Researcher: What is the target, and where does the binder sit?

Modeller: It is a KilA-N domain-containing protein from Halodesulfovibrio sp., possibly just one domain. A nanobody sits on a mostly helical patch of hydrophobic and charged residues. All structures and outcomes here are computer predictions, not measurements.

Researcher: The target sequence is MKRQVELTFNGITALIESDDEGFFNLKDIWKSFKLPDSKRPQNWRDEMRRVLENDAKLRHYGKGRNSKLLADEDAVYAYAGWVQPEFAF

The starting nanobody, numbered sequentially rather than by an antibody scheme, is DVQLVESGGGLVQPGGSLRLSCAASESVFRSYLMAWYRQGPGEQRELVAVISRSGTSGYADSVKGRFTISRDNAKNMVYLLMSNLRPEDTAVYYCNRIYIPPWGQGTQVTVSS

Backbone model:
């Protein structure tokens, strides 16, 4: 079932749509908001990401430069919080 | 409203133990993740431990094997059992959902002889 989230970074708000299974591509979010290289999804390496992955709320496909990181709504908000911990959603 | 109250900190000798408690409002506790963070003198706040609603937990490498996070969903409580404490564990400890405000006042843990 497609889902939608509303995200705000640096004062820019956009509505982001999931795939048919309710998952969002974090790389597409990173690109859409023109976030810095330090905030690329592959740089998110803490235990919060690992727990989400263990619980299937974050799914990693492929390897290297072509890998995908797909997140459900809970994992999207966790990624957004990691990107901008000083801002509320 | 969103509220977070940390308690259980104190002064302890190296090798000692403390149990931190976190009372969270229902709105915060509904989050899928709850976590403990800490901020040492002159440092940025860092993730210490995380626990999901399903009970999956994770720990920073510096505390693995020494700290245990748990949650009591009926009481909206999160705990951090700290064992074999070291001087480098000295920090203000905060609980929260993900990396976003608001933050509580934290509870000070000081490990010193």
């Amino acid at each position: 079932m497609k889902r939608q989230v509303e995200l705000t970074f640096n004062g820019i708000t956009a509505l982001i749509e999931s795939d048919d299974e309710g998952f969002f591509n974090l790389k597409d979010i990173w690109k859409s908001f023109k976030l810095p290289d330090s905030k690329r999804p592959q740089n998110w390496r803490d235990e919060m990401r690992r727990v989400l992955e263990n619980d299937a709320k974050l799914r990693h496909y492929g390897k290297g430069r072509n890998s995908k990181l797909l997140a459900d709504e809970d994992a999207v908000y966790a990624y957004a919080g990691w990107v901008q911990p000083e801002f509320a959603f | 409203d969103v509220q977070l109250v940390e308690s259980g900190g104190g002064l302890v000798q190296p090798g000692g133990s403390l149990r931190l408690s976190c009372a969270a409002s229902e709105s915060v506790f509904r989050s899928y993740l709850m976590a403990w963070y800490r901020q040492g003198p002159g440092e940025q706040r860092e993730l210490v431990a995380v626990i999901s609603r399903s009970g999956t937990s994770g720990y920073a490498d510096s505390v693995k094997g020494r700290f245990t996070i748990s949650r009591d969903n009926a009481k909206n409580m999160v705990y951090l059992l700290m064992s074999n404490l070291r001087p480098e564990d000295t920090a203000v400890y905060y609980c929260n959902r993900i990396y976003i405000p608001p933050w509580g006042q934290g509870t000070q843990v000081t490990v010193s002889s």

What comes of changing its CDR3 isoleucine 98 to proline and isoleucine 100 to arginine?

Modeller: Predicted affinity is higher, so this becomes the template, the design later changes build on. Pro98 keeps contact with target Met48 and Ala78. Position 100 trades target Phe89 for a hydrogen bond to target Tyr77. Either change could be responsible.

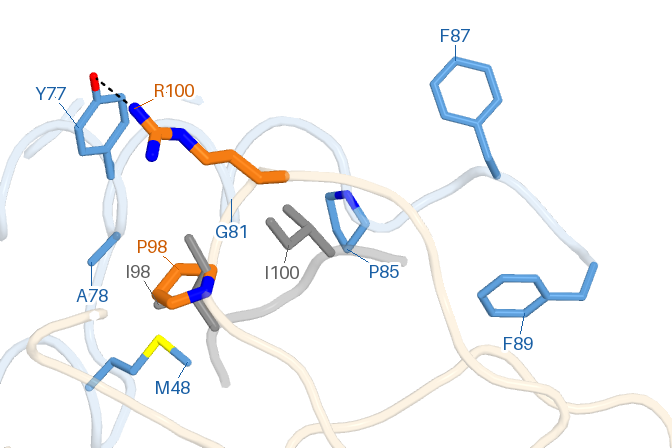
Isoleucine 98 to proline and isoleucine 100 to arginine near target Met48, Tyr77 and Phe89, with old side chains gray, new ones orange and the target blue. Dashes in these pictures mark polar contacts in a single prediction; only those that persist from model to model count as bonds in the text.

Researcher: And tyrosine 32 to tryptophan in CDR1, with serine 57 to alanine in CDR2?

Modeller: That scores below the template. Ala57 retains the backbone hydrogen bond to target Arg50, but the larger ring at 32 loses target Leu52, and binder Tyr99 sheds contacts too.

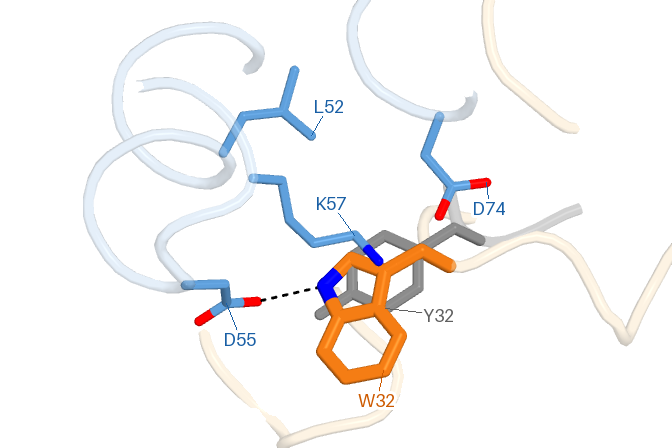
Tyrosine 32 to tryptophan near target Leu52, Asp55 and Asp74.

Researcher: What about leucine 33 to phenylalanine in CDR1 and serine 52 to threonine in CDR2?

Modeller: It ranks far lower, and no reliable complex emerges. Leu33 lies against target Met48 and Leu52, and Ser52 hydrogen-bonds to target Asp55. Added bulk may not fit there.

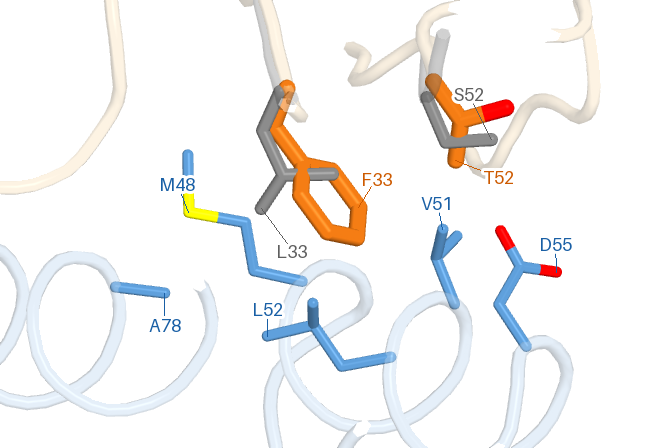
Leucine 33 to phenylalanine and serine 52 to threonine, laid onto the template's pose near target Met48 and Asp55.

Researcher: Tyrosine 32 to histidine, leucine 33 to valine and, in CDR2, arginine 53 to glycine?

Modeller: The combination is computed to be favorable and is carried forward. His32 hydrogen-bonds to target Asp74, whereas tyrosine bonds to target Asp55. Val33 leaves target Met48, meets target Lys57 and adds a backbone bond to that same Asp74. Arg53 has no stable contact to lose. Smaller residues may let CDR1 settle closer, though none can be credited alone.

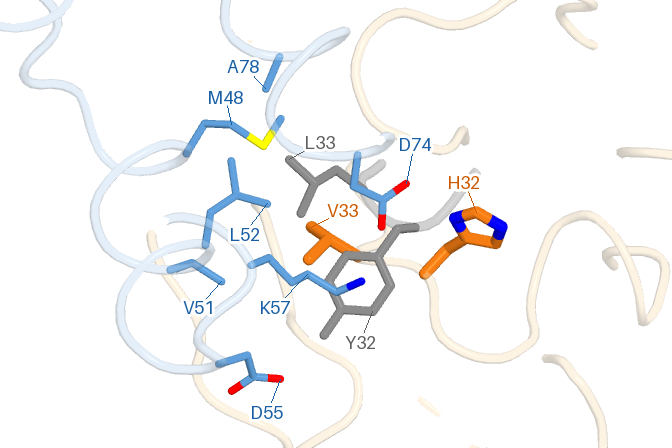
Leucine 33 to valine and tyrosine 32 to histidine near target Lys57 and Asp74.

Researcher: How do alanine 35 to valine, in CDR1, and serine 52 to lysine fare?

Modeller: Predicted affinity is much lower. Val35 sits more firmly against target Met48, but Lys52 swaps serine's bond to target Asp55 for one to the backbone of target Asn54, and His32 loses target Asp74. The long lysine may displace neighboring loops.

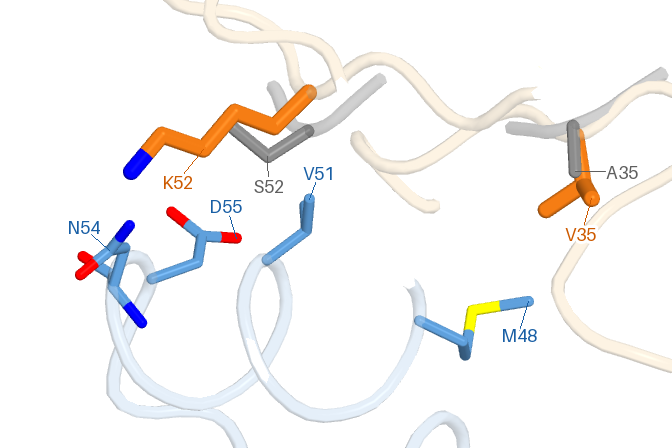
Serine 52 to lysine and alanine 35 to valine near target Met48, Asn54 and Asp55.

Researcher: Suppose alanine 35 to valine comes with valine 33 to isoleucine and CDR2 glycine 58 to serine?

Modeller: That is predicted to impair binding. Positions 33 and 35 keep their contacts and Ser58 gains a hydrogen bond to target Glu47, but binder Leu47 and Tyr99 leave target Met48. Lost hydrophobic contact may outweigh the new bond.

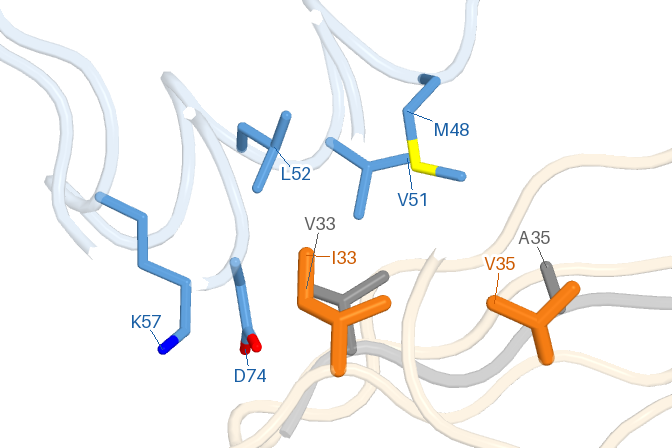
Valine 33 to isoleucine and alanine 35 to valine near target Met48 and Leu52.

Researcher: Threonine 56 to alanine in CDR2, with proline 98 to isoleucine?

Modeller: This scores far below the template. Ala56 lacks the hydroxyl that bonds to target Asn54, Ile98 loses proline's contact with target Asp74, and binder Ser31 loses its backbone bond to target Lys57.

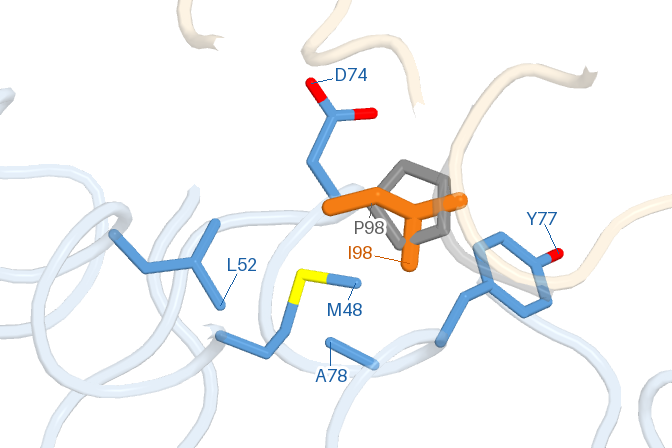
Proline 98 to isoleucine near target Met48, Asp74 and Ala78.

Researcher: And threonine 56 to alanine with CDR3 tyrosine 99 to histidine?

Modeller: It ranks lower. The bond to target Asn54 goes again, and the smaller ring at 99 keeps target Gly81 and Ala88 but no longer reaches target Met48 or Ala78.

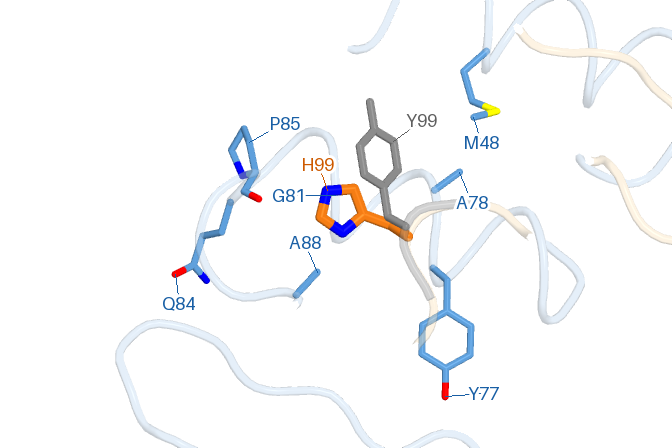
Tyrosine 99 to histidine near target Ala78, Gly81 and Ala88.

Researcher: What do histidine 32 to glycine and threonine 56 to serine do?

Modeller: They are computed to be unfavorable. Gly32 makes no lasting contact, and CDR1's hydrogen bonds to target Asp74 disappear. Ser56 still bonds to target Asn54 but, without threonine's methyl, no longer rests against it.

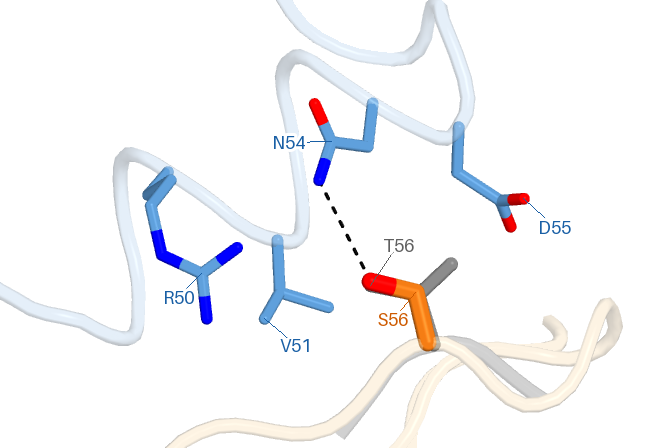
Threonine 56 to serine near target Val51 and Asn54.

Researcher: Valine 33 to arginine and threonine 56 to arginine?

Modeller: The pair ranks far lower, and the binder cannot be placed with confidence. Long, charged chains may not fit where valine meets target Leu52 and threonine meets target Asn54.

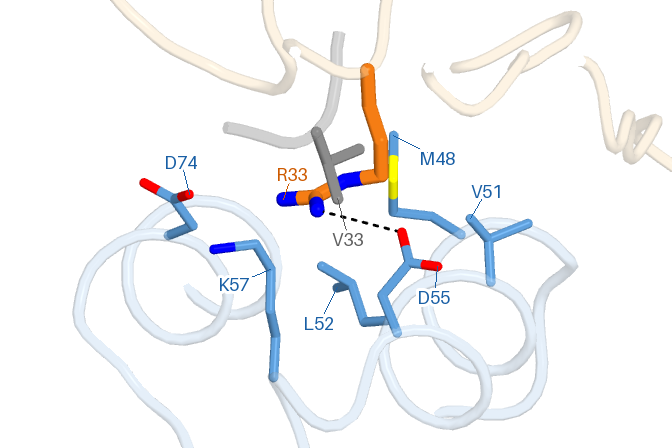
Valine 33 to arginine near target Leu52, Lys57 and Asp74.

Researcher: How about tyrosine 99 to tryptophan and arginine 100 to glycine?

Modeller: Predicted affinity is far lower. Trp99 covers much the same surface as tyrosine, whereas Gly100 gives up a salt bridge to target Glu73 and most contact with target Tyr77. Losing arginine plausibly matters, but this trial does not isolate it.

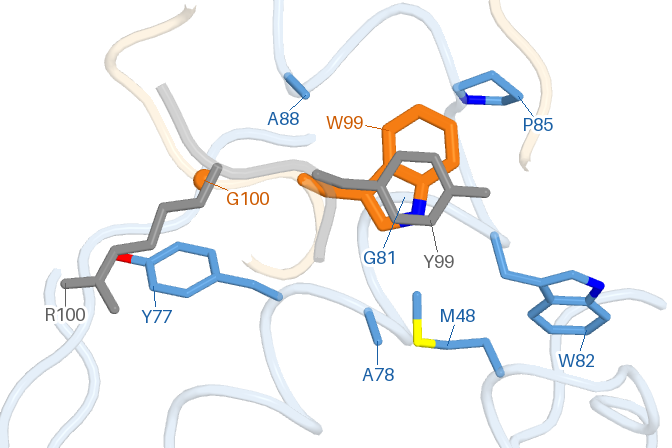
Tyrosine 99 to tryptophan and arginine 100 to glycine near target Tyr77 and Gly81.

Researcher: Threonine 56 to tyrosine with tyrosine 99 to glutamine?

Modeller: That is computed to be strongly unfavorable. Tyr56 touches target Asn54 without threonine's hydrogen bond. Gln99 keeps only target Gly81, suggesting that a flexible polar chain cannot replace a broad ring here.

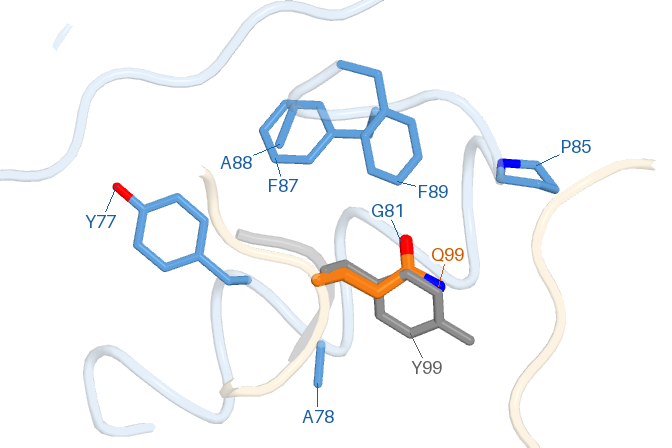
Tyrosine 99 to glutamine near target Ala78, Gly81 and Ala88.

Researcher: And valine 50 to threonine in CDR2, with tyrosine 99 to glutamate?

Modeller: It scores below the template. Thr50 preserves contact with target Met48 and Val51, while Glu99 retains just target Gly81. A charge probably suits that nonpolar surface poorly.

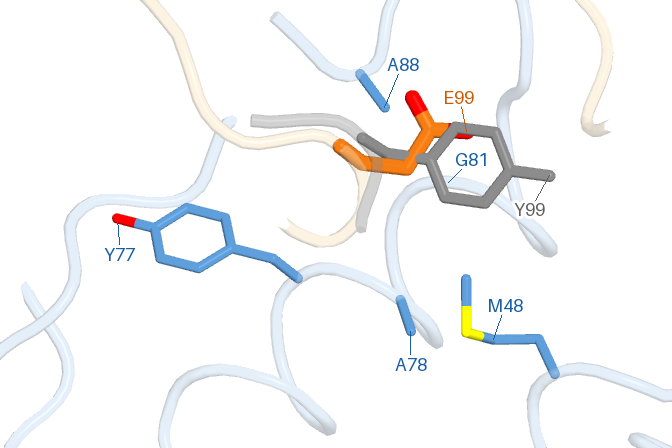
Tyrosine 99 to glutamate near target Met48, Ala78 and Gly81.

Researcher: Glycine 53 to tyrosine, threonine 56 to aspartate and proline 98 to isoleucine?

Modeller: They are predicted to impair binding greatly. Tyr53 finds no steady partner. Asp56 gains a salt bridge to target Arg50 and Ile98 adds hydrophobic contact, yet binder Ser52 and Ser54 lose their bonds to target Asp55, perhaps because the new acid repels it.

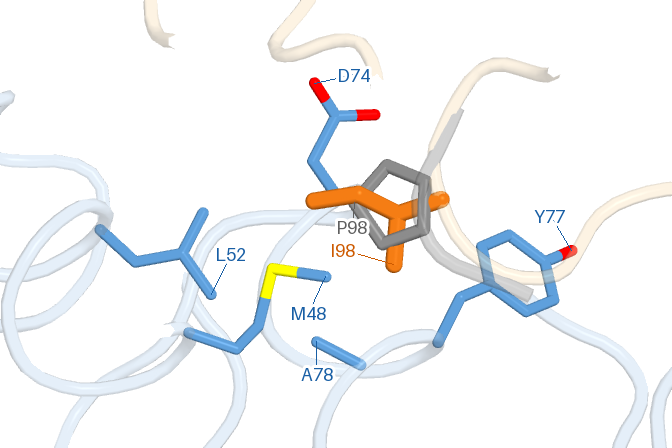
Proline 98 to isoleucine near target Met48, Leu52 and Tyr77.

Researcher: What about serine 31 to glycine in CDR1 and valine 50 to phenylalanine?

Modeller: This scores above the template and replaces it. Gly31 keeps the backbone bond to target Lys57. Phe50 holds target Met48 and Val51 and extends to target Glu47, which gains a salt bridge with binder Lys64. Target Met48 now meets binder Val33 instead of Pro98 and Tyr99. The ring may fill this patch better, though glycine could contribute.

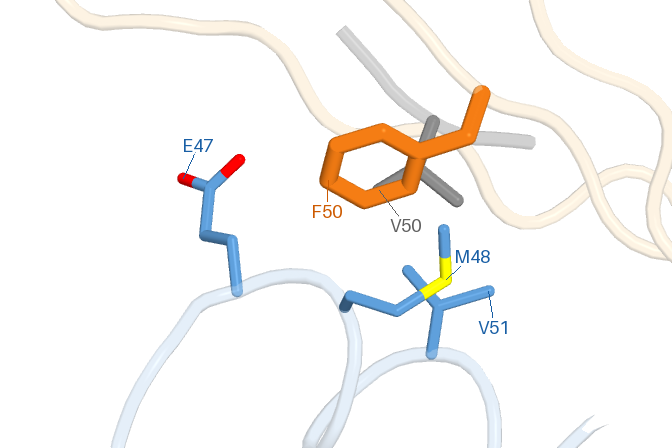
Valine 50 to phenylalanine near target Glu47, Met48 and Val51.

Researcher: How do threonine 56 to alanine and proline 98 to isoleucine fare on this template?

Modeller: Predicted affinity is about unchanged, so the template stays. Ala56 loses its bond to target Asn54, but binder Ser54 supplies one, and Ile98 trades target Asp74 for target Met48 and Tyr77. Such compensation may explain why the same pair is now tolerated.

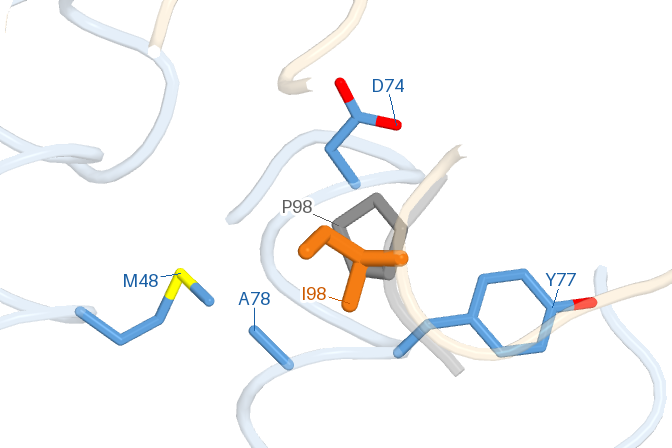
Proline 98 to isoleucine near target Met48, Asp74 and Tyr77.

Researcher: Valine 33 to lysine and serine 52 to threonine?

Modeller: That ranks far lower, with no trustworthy pose to explain it. Valine's contacts with target Met48 and Lys57 and serine's bond to target Asp55 may depend on compact side chains.

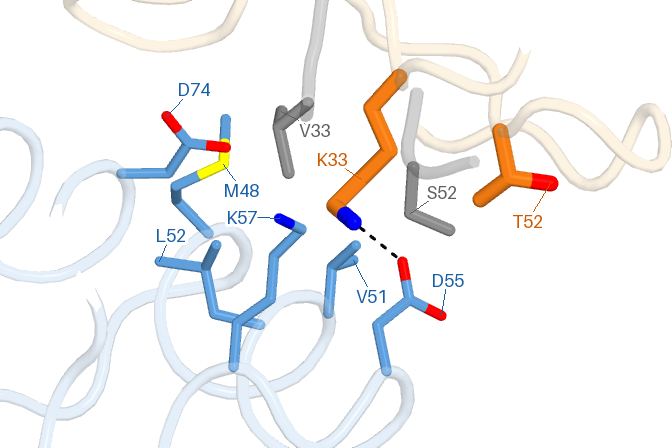
Valine 33 to lysine and serine 52 to threonine near target Met48, Asp55 and Lys57.

Researcher: And serine 57 to alanine, CDR2 tyrosine 59 to aspartate and tyrosine 99 to leucine?

Modeller: They are computed to be unfavorable. Ala57 keeps its backbone bond, but Asp59 puts a negative charge beside target Glu47 in place of a backbone bond. Leu99 only grazes the surface tyrosine covers.

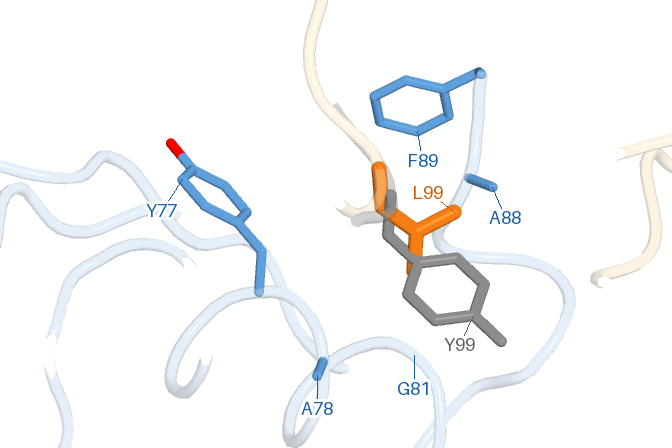
Tyrosine 99 to leucine near target Tyr77, Gly81 and Phe89.

Researcher: Which design is best overall?

Modeller: The one carrying Gly31, His32, Val33, Phe50, Gly53, Pro98 and Arg100. It ranks far higher than the start, with a confidently predicted interface. Its sequence is DVQLVESGGGLVQPGGSLRLSCAASESVFRGHVMAWYRQGPGEQRELVAFISGSGTSGYADSVKGRFTISRDNAKNMVYLLMSNLRPEDTAVYYCNRPYRPPWGQGTQVTVSS

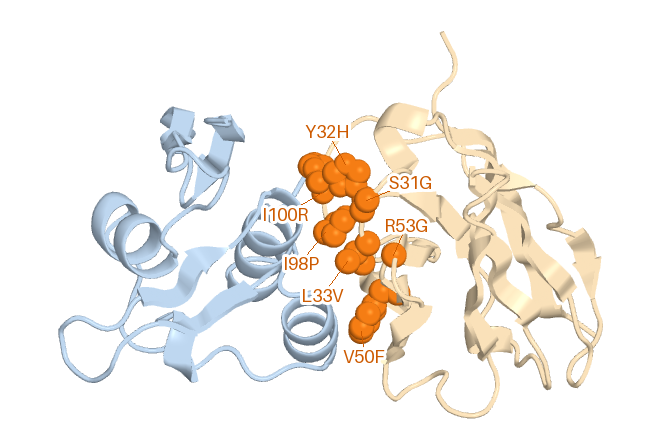
The final complex, with the target pale blue, the binder pale orange and changed side chains as orange spheres.

Researcher: What does this target want from a binder?

Modeller: The changes come in groups, so individual preferences are inferences. The predictions favor compact hydrogen-bonding residues: His32 for target Asp74, Ser52 and Ser54 for target Asp55 and, less strictly, Thr56 for target Asn54. They favor a small hydrophobic residue at 33 and phenylalanine at 50 around target Met48. In CDR3 they favor tyrosine at 99 across target Tyr77, Ala78, Gly81 and Ala88, and arginine at 100 beside target Glu73 and Asp74, while the need for proline at 98 seems to depend on context. They argue against bulky or charged residues at 33 and 52, smaller replacements at 99, an acid facing target Glu47, and losing the bonds to target Asp55 or Asp74.